# Interface mutations in a nanobody designed against thioredoxin

The target is a thioredoxin from Gammaproteobacteria, a member of a family known for thiol-disulfide exchange, and the sequence used may be one domain of the protein. The site combines a stretch of β-strand with neighboring helices and loops, and presents both charged and aromatic side chains.

Target sequence: MNTILDNPQIYSVSLDDFEQKVIEASRQRPVLVDLWADWCSPCIVIAPILSQVIAGFEGRVALAKVEVDEEDNMKLAGRYKVRGFPTVILFQNGEEKARFSGAQPASFINNFIQENAEF

Starting nanobody sequence: QVQLAETGGGLVQPGGARTLSCAASESISSFEAIGWYRQAPGKPRELVAEITSSGSTTYGDSLKGRFTISRDNAANTVNLQMNNLAPEDTALYYCNAIQYTGGILRFYWGQGTQVTVSS

Predicted structure:
Amino acid sequence: MNTILDNPQIYSVSLDDFEQKVIEASRQRPVLVDLWADWCSPCIVIAPILSQVIAGFEGRVALAKVEVDEEDNMKLAGRYKVRGFPTVILFQNGEEKARFSGAQPASFINNFIQENAEF
Amino acid sequence: QVQLAETGGGLVQPGGARTLSCAASESISSFEAIGWYRQAPGKPRELVAEITSSGSTTYGDSLKGRFTISRDNAANTVNLQMNNLAPEDTALYYCNAIQYTGGILRFYWGQGTQVTVSS
């Protein structure tokens, strides 16, 4: 029996499971990827804001957190040509749909999701 | 909502040639970049060719010399001339456009056009 994860809204992702937990998962619901680092002050600022916004979507959007200094995760930043942190990327149906960089208020993030994802 | 439509795919003999065309619902001069990606089964999507708003071009490493990207501003299309096609060129070819507005980088994808190089 495939015990489907209870589809947690917010979860960590590494290079090794990015395909499953982001690309393939985005075929079921939009996935927001937060590429961040612990030395990055705006990353620390936006983290609780992202969590709060995602909770407001009540499971309809997932947040995948990629700490770029863990494991080989900087290769994901290279793959997606990330130029600064935080970078927040929206995936849906296996495709990158939109991204922004830097800390943003909750209203910006909520609108970003609403305008660029299909529900 | 930018829409992209690919044409020109199909079955081709080894050594043959094909031109793919991407029509956009907005002026192609408004994009930061527009171009072509391809995806073979079981492989990640990879850059084939890209042309920026300034006219600079970039090609995938193994594709230089056989493929040429160009803009046709009158037709509002971006075209990919593919020559000397081989079985390893078999893939779904996607048009991609990148647009920056309001602090957000947006990625638009076509539905893809299949190119199949028969042995």

All structures and binding outcomes described here come from prediction, and none has been measured.

In the starting model, the nanobody's third complementarity-determining region (CDR3) lies along the target strand running from Glu95 to Phe100. Binder Leu105 and Phe107 form main-chain hydrogen bonds with target Arg99 and Lys97, respectively. The alternating binder residues face a helix, where Ile104 rests against target Phe108 and Phe112, and Arg106 reaches target Glu115 and Asn116. From the binder framework, Arg45 and Trp109 meet target Glu95. Each mutant is made from, and compared with, the best design so far, called the parent.

## CDR3 against the strand and helix

F107D is strongly disfavored by the calculation. The parent's Phe107 lies across target Glu96, Lys97 and Arg99, whereas the mutant cannot be placed on the target with confidence. Aspartate probably offers too little nonpolar surface to cover these long side chains, and it brings a negative charge close to Glu96.

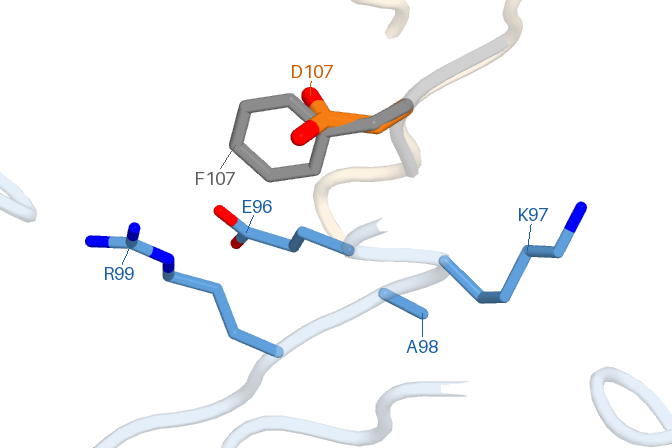
F107D is overlaid on the parent's pose beside target Glu96, Lys97 and Arg99, with the old side chain in gray, the new one in orange and target residues in blue. Only one of the repeated predictions is pictured each time, with dashes for its possible hydrogen bonds; the discussion ignores those that don't recur across predictions.

I104L is predicted to be highly deleterious. Binder Ile104 sits against target Phe108 and Phe112, and no reliable binding mode emerges with leucine. Because these isomers differ in where they branch, the result suggests that shape matters here as well as hydrophobicity.

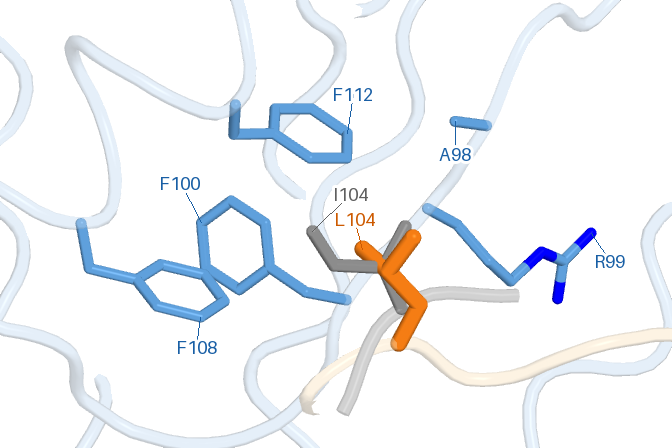
I104L is shown with target Phe100, Phe108 and Phe112.

R106S gives a large predicted loss. Binder Arg106 forms a salt bridge with target Glu115 and a hydrogen bond to Asn116, while the serine mutant has no well-defined position on the target. A long, positively charged side chain plausibly suits this acidic, polar end of the helix better than a short, neutral one.

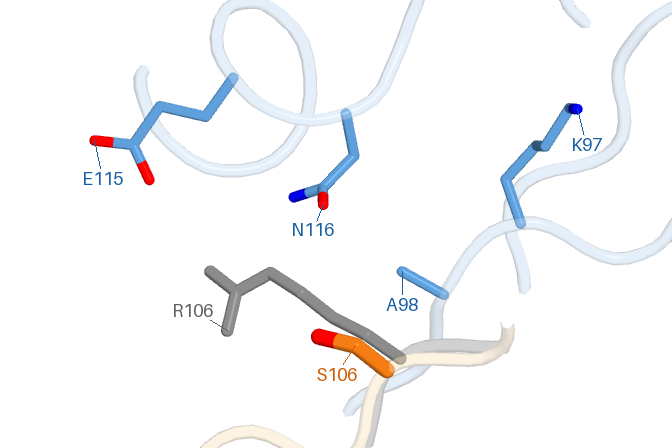
R106S is superimposed on the parent's pose near target Glu115 and Asn116.

## CDR2 and target Lys81

T58D is predicted to be beneficial, and the mutant becomes the parent. Thr58, in the binder's CDR2, has no persistent partner on the target, but Asp58 forms a salt bridge with Lys81 in a target loop. The gain likely comes from this charge pairing, which leaves the CDR3 sequence untouched.

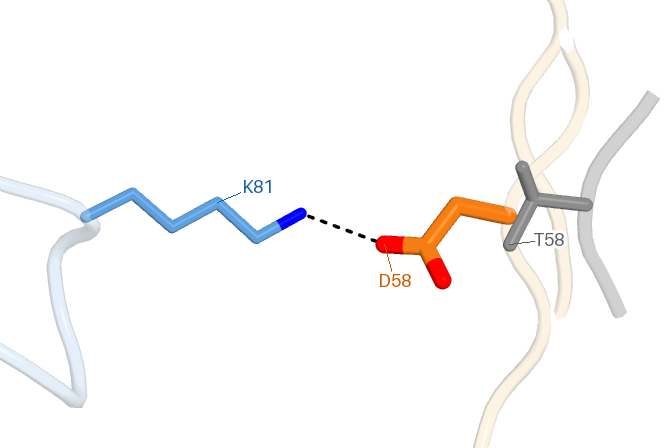
T58D is shown with target Lys81.

## CDR3 around target Arg99 and Phe108

L105T is predicted to be neutral and is not retained. Threonine keeps the main-chain hydrogen bond with target Arg99 but gives up leucine's side-chain packing there. Elsewhere, the salt bridges from binder Glu50 and Asp58 to target Lys81 disappear. The contacts do not explain why these losses cost so little.

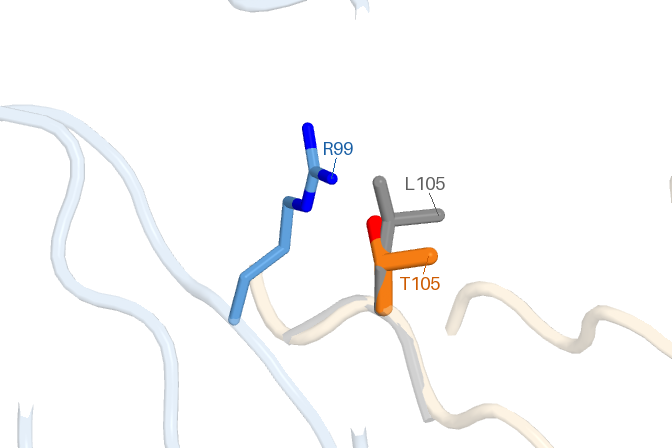
L105T is shown beside target Arg99.

G103L is strongly favored by the calculation and is carried forward with T58D. Binder Gly103 only grazes target Arg99 and Phe100, whereas Leu103 settles against the ring of target Phe108. Added nonpolar contact may account for the gain in this parent, although replacing glycine could also restrict the loop's conformation.

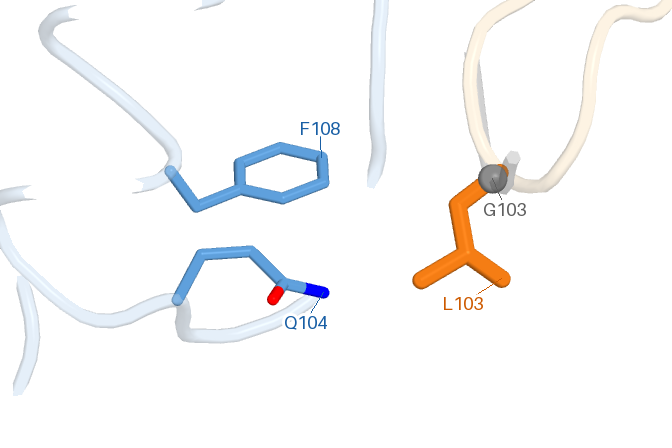
G103L is shown with target Gln104 and Phe108.

The L105V mutant is expected to be a weaker binder than its parent. Like leucine, valine lies against target Arg99 and hydrogen-bonds to its backbone, so the contacts offer no clear reason. Branching at the β-carbon is unlikely to be the whole cause, since the similarly shaped threonine is tolerated.

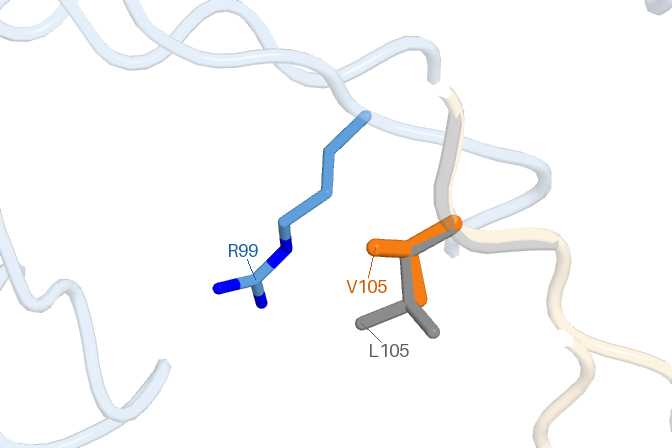
L105V is shown next to target Arg99.

L105P is expected to hurt severely. The parent's Leu105 pairs with the backbone of target Arg99, and the proline mutant yields no trustworthy complex. Proline lacks an amide hydrogen and constrains the main chain, so it probably disrupts the strand-like pairing that leucine, threonine and valine all preserve.

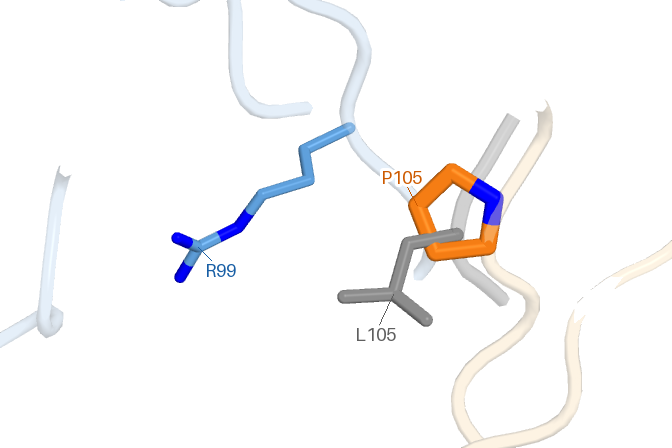
L105P is overlaid on the parent's pose beside target Arg99.

Together, Q99K, I104V and L105T give a predicted gain, and all three pass into the new parent. Binder position 99 makes no lasting target contact as either glutamine or lysine. Val104 stays against target Phe112 but loses isoleucine's contact with Phe108, and Thr105 keeps only the main-chain bond to target Arg99. This reduced packing does not explain the improvement, and no single mutation can be credited. L105T alone is neutral in an earlier parent.

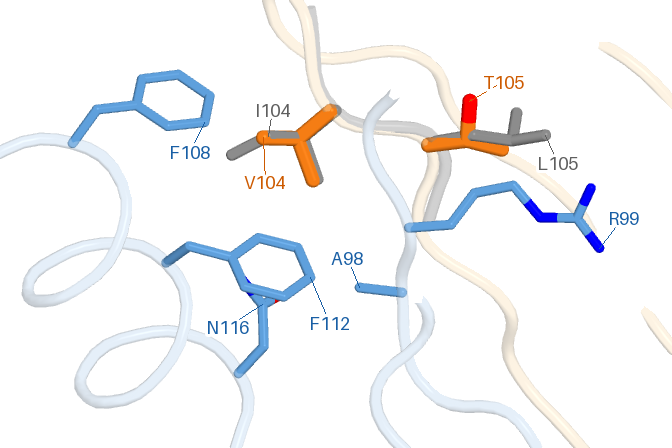
I104V and L105T are shown with target Arg99, Phe108 and Phe112.

## The strand-facing and helix-facing sides of CDR3

The combination of L103T, T105L and F107L is predicted to be strongly deleterious. Thr103 only skims the target around Phe108, where leucine packs, while Leu105 regains side-chain contact with target Arg99. Leu107 retains target Glu96 and Lys97, including the backbone bond, but loses the phenylalanine's contacts with Ala98 and Arg99. Reduced coverage of the strand is a plausible cause, though the effects of the mutations cannot be separated.

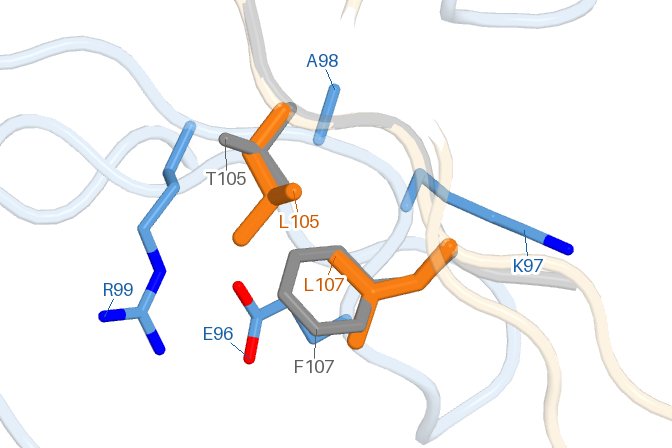
F107L and T105L are shown along target Glu96, Lys97, Ala98 and Arg99.

With L103M, V104I and R106K, predicted binding is essentially unchanged, and the parent is kept. Met103 lies against target Gln104 as well as Phe108, and binder Ile104 spans target Phe108 and Phe112. Lys106 loses arginine's salt bridge to target Glu115 and hydrogen bond to Asn116, making only glancing contact with Lys97, Ala98 and Asn116. The extra packing may offset that loss, or a long cationic side chain may suffice without those specific bonds.

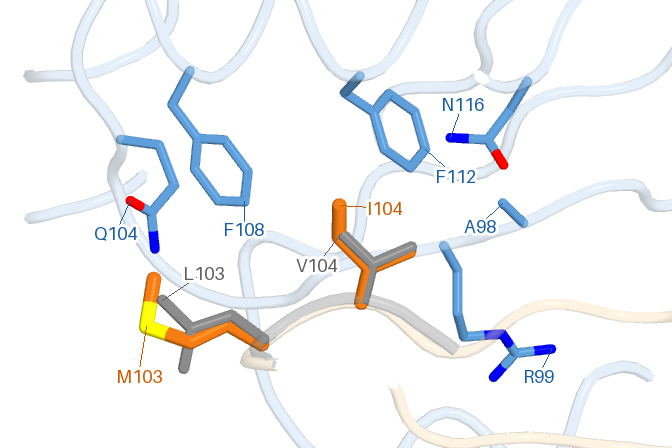
V104I and L103M are shown with target Gln104, Phe108 and Phe112.

V104L produces a large predicted loss. Leucine contacts target Phe112 just as valine does, so the contact partners do not account for the difference. Leucine is now disfavored at binder position 104 in two different parents, which suggests a need for β-branching, perhaps to support an extended backbone or to fit beside the aromatic rings.

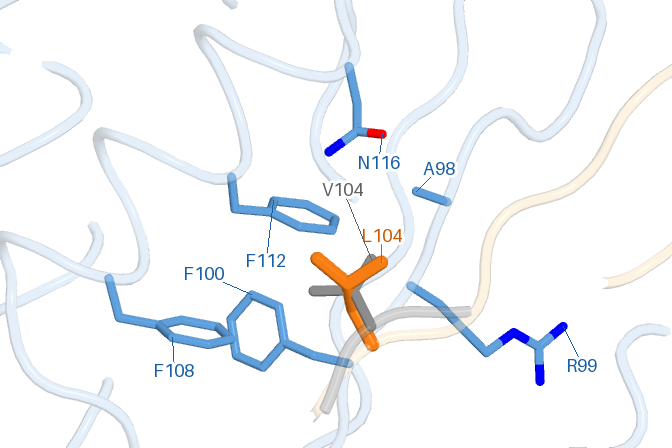
V104L is shown among target Phe100, Phe108, Phe112 and Asn116.

L103A is expected neither to help nor to hurt, and it is not adopted. Alanine still touches target Phe108, and binder Val104 now reaches that ring too. The neighboring valine may thus make up for the shorter side chain.

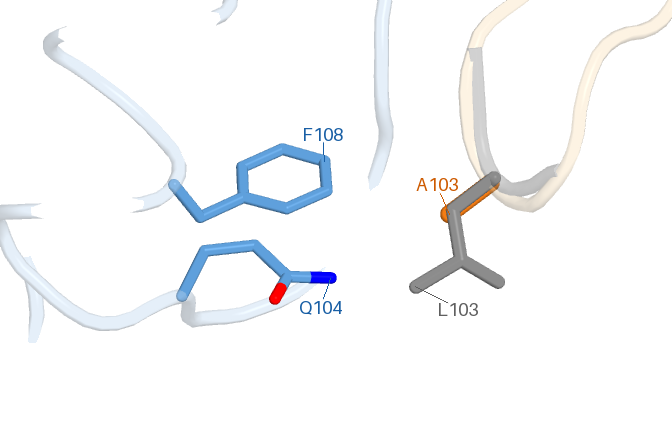
L103A is shown with target Gln104 and Phe108.

The mutant carrying T105S, R106F and F107Y is expected to be a much weaker binder. Ser105 preserves the backbone bond with target Arg99. Phe106 leans on target Asn116 but forms neither arginine's hydrogen bond to it nor the salt bridge with Glu115. Tyr107 keeps most of the strand contacts, losing target Ala98 and adding a hydrogen bond to Arg99. Removal of the positive charge at binder position 106 is a reasonable suspect given R106S, but this mutant does not isolate it.

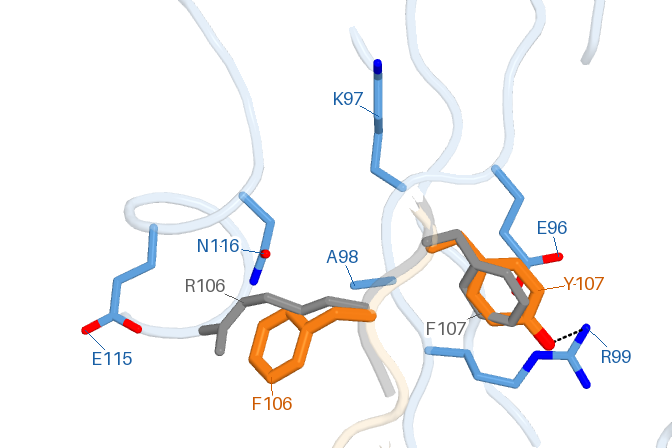
F107Y and R106F are shown with target Glu96, Lys97, Arg99, Glu115 and Asn116.

L103G is predicted to be neutral, and the parent keeps its leucine. Glycine only brushes target Arg99, Phe100 and Phe108, while binder Val104 again picks up Phe108. The large earlier benefit of leucine therefore appears to depend on the surrounding sequence, which has since changed at binder positions 99, 104 and 105. Compensation by valine is at most a partial explanation, because Ile104 also touches Phe108 in the starting design.

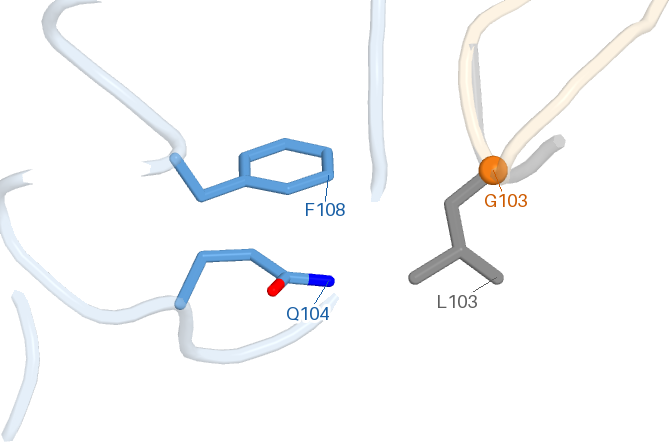
L103G is shown beside target Gln104 and Phe108.

T105E, R106K and F107Y together bring no clear predicted gain or loss, leaving the parent in place. Glu105 maintains the backbone bond with target Arg99, rests against that residue and adds a salt bridge to target Arg83. Lys106 again gives up the bonds to target Glu115 and Asn116, and Tyr107 holds the strand contacts apart from Ala98. Gains and losses may cancel, but tyrosine at binder position 107 is evidently tolerated in this setting.

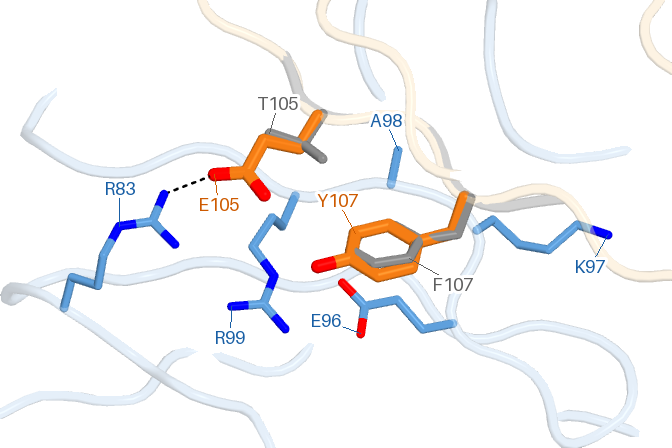
F107Y and T105E are shown with target Arg83, Glu96, Lys97 and Arg99.

F107W is heavily disfavored by the calculation. Tryptophan keeps the backbone bond with target Lys97 and both contacts and hydrogen-bonds to Glu96, but it loses phenylalanine's packing against Lys97, Ala98 and Arg99. The larger indole probably cannot lie along the strand as a six-membered ring does, and the new hydrogen bond does not appear to compensate.

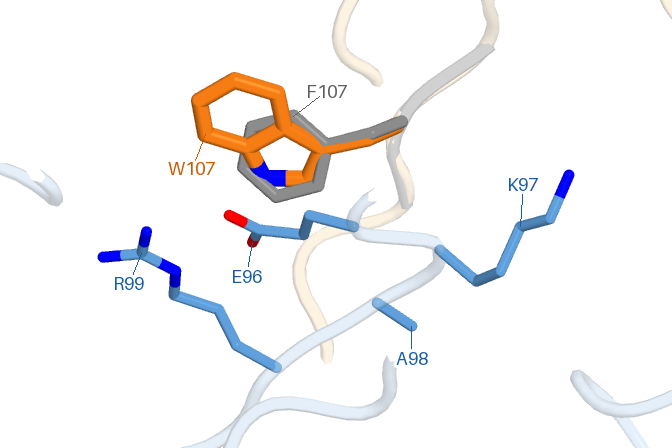
F107W is shown along target Glu96, Lys97, Ala98 and Arg99.

## The interface as a whole

The best design carries T58D, Q99K, G103L, I104V and L105T. It is expected to be a much stronger binder than the starting nanobody, and its interface is modelled with confidence.

Final nanobody sequence: QVQLAETGGGLVQPGGARTLSCAASESISSFEAIGWYRQAPGKPRELVAEITSSGSTDYGDSLKGRFTISRDNAANTVNLQMNNLAPEDTALYYCNAIKYTGLVTRFYWGQGTQVTVSS

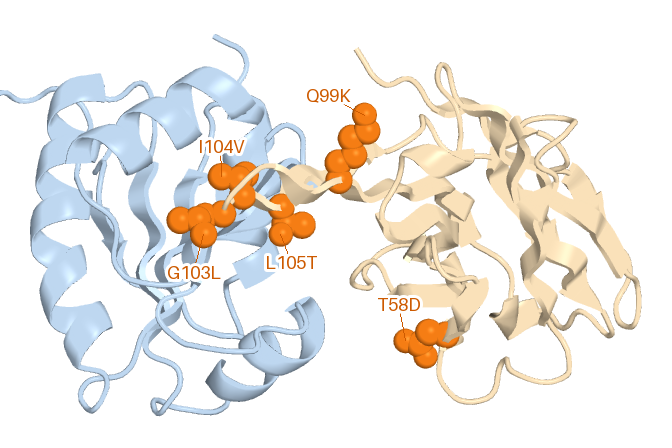
The final complex is shown with the target in pale blue, the binder in pale orange and the side chains that differ from the start as orange spheres.

The predictions favor a CDR3 whose backbone pairs with target Lys97 and Arg99 while its side chains engage both strand and helix. Binder position 107 is best served by phenylalanine spread over target Glu96 to Arg99, with tyrosine tolerated in one combination. Position 104 favors a β-branched hydrophobic residue, valine or isoleucine, against target Phe112. Position 106 favors a long, positive side chain near target Glu115 and Asn116, where arginine bonds directly and lysine is tolerated alongside other mutations.

Binder position 105 seems to contribute mainly through its backbone, accepting leucine, threonine or, in combination, glutamate. Leucine at 103, against target Phe108, helps greatly in one parent, but alanine and glycine do about as well in the final background. Outside CDR3, the predictions favor aspartate at binder position 58, opposite target Lys81. The framework contacts, untested by mutation, place binder Pro44 against target Arg79, Arg45 in a salt bridge with target Glu95, and Trp109 against Glu95 and the backbone of Glu96.

In the binder, the calculations argue against aspartate or tryptophan at 107, leucine at 104, proline or, less severely, valine at 105, and loss of the positive charge at 106.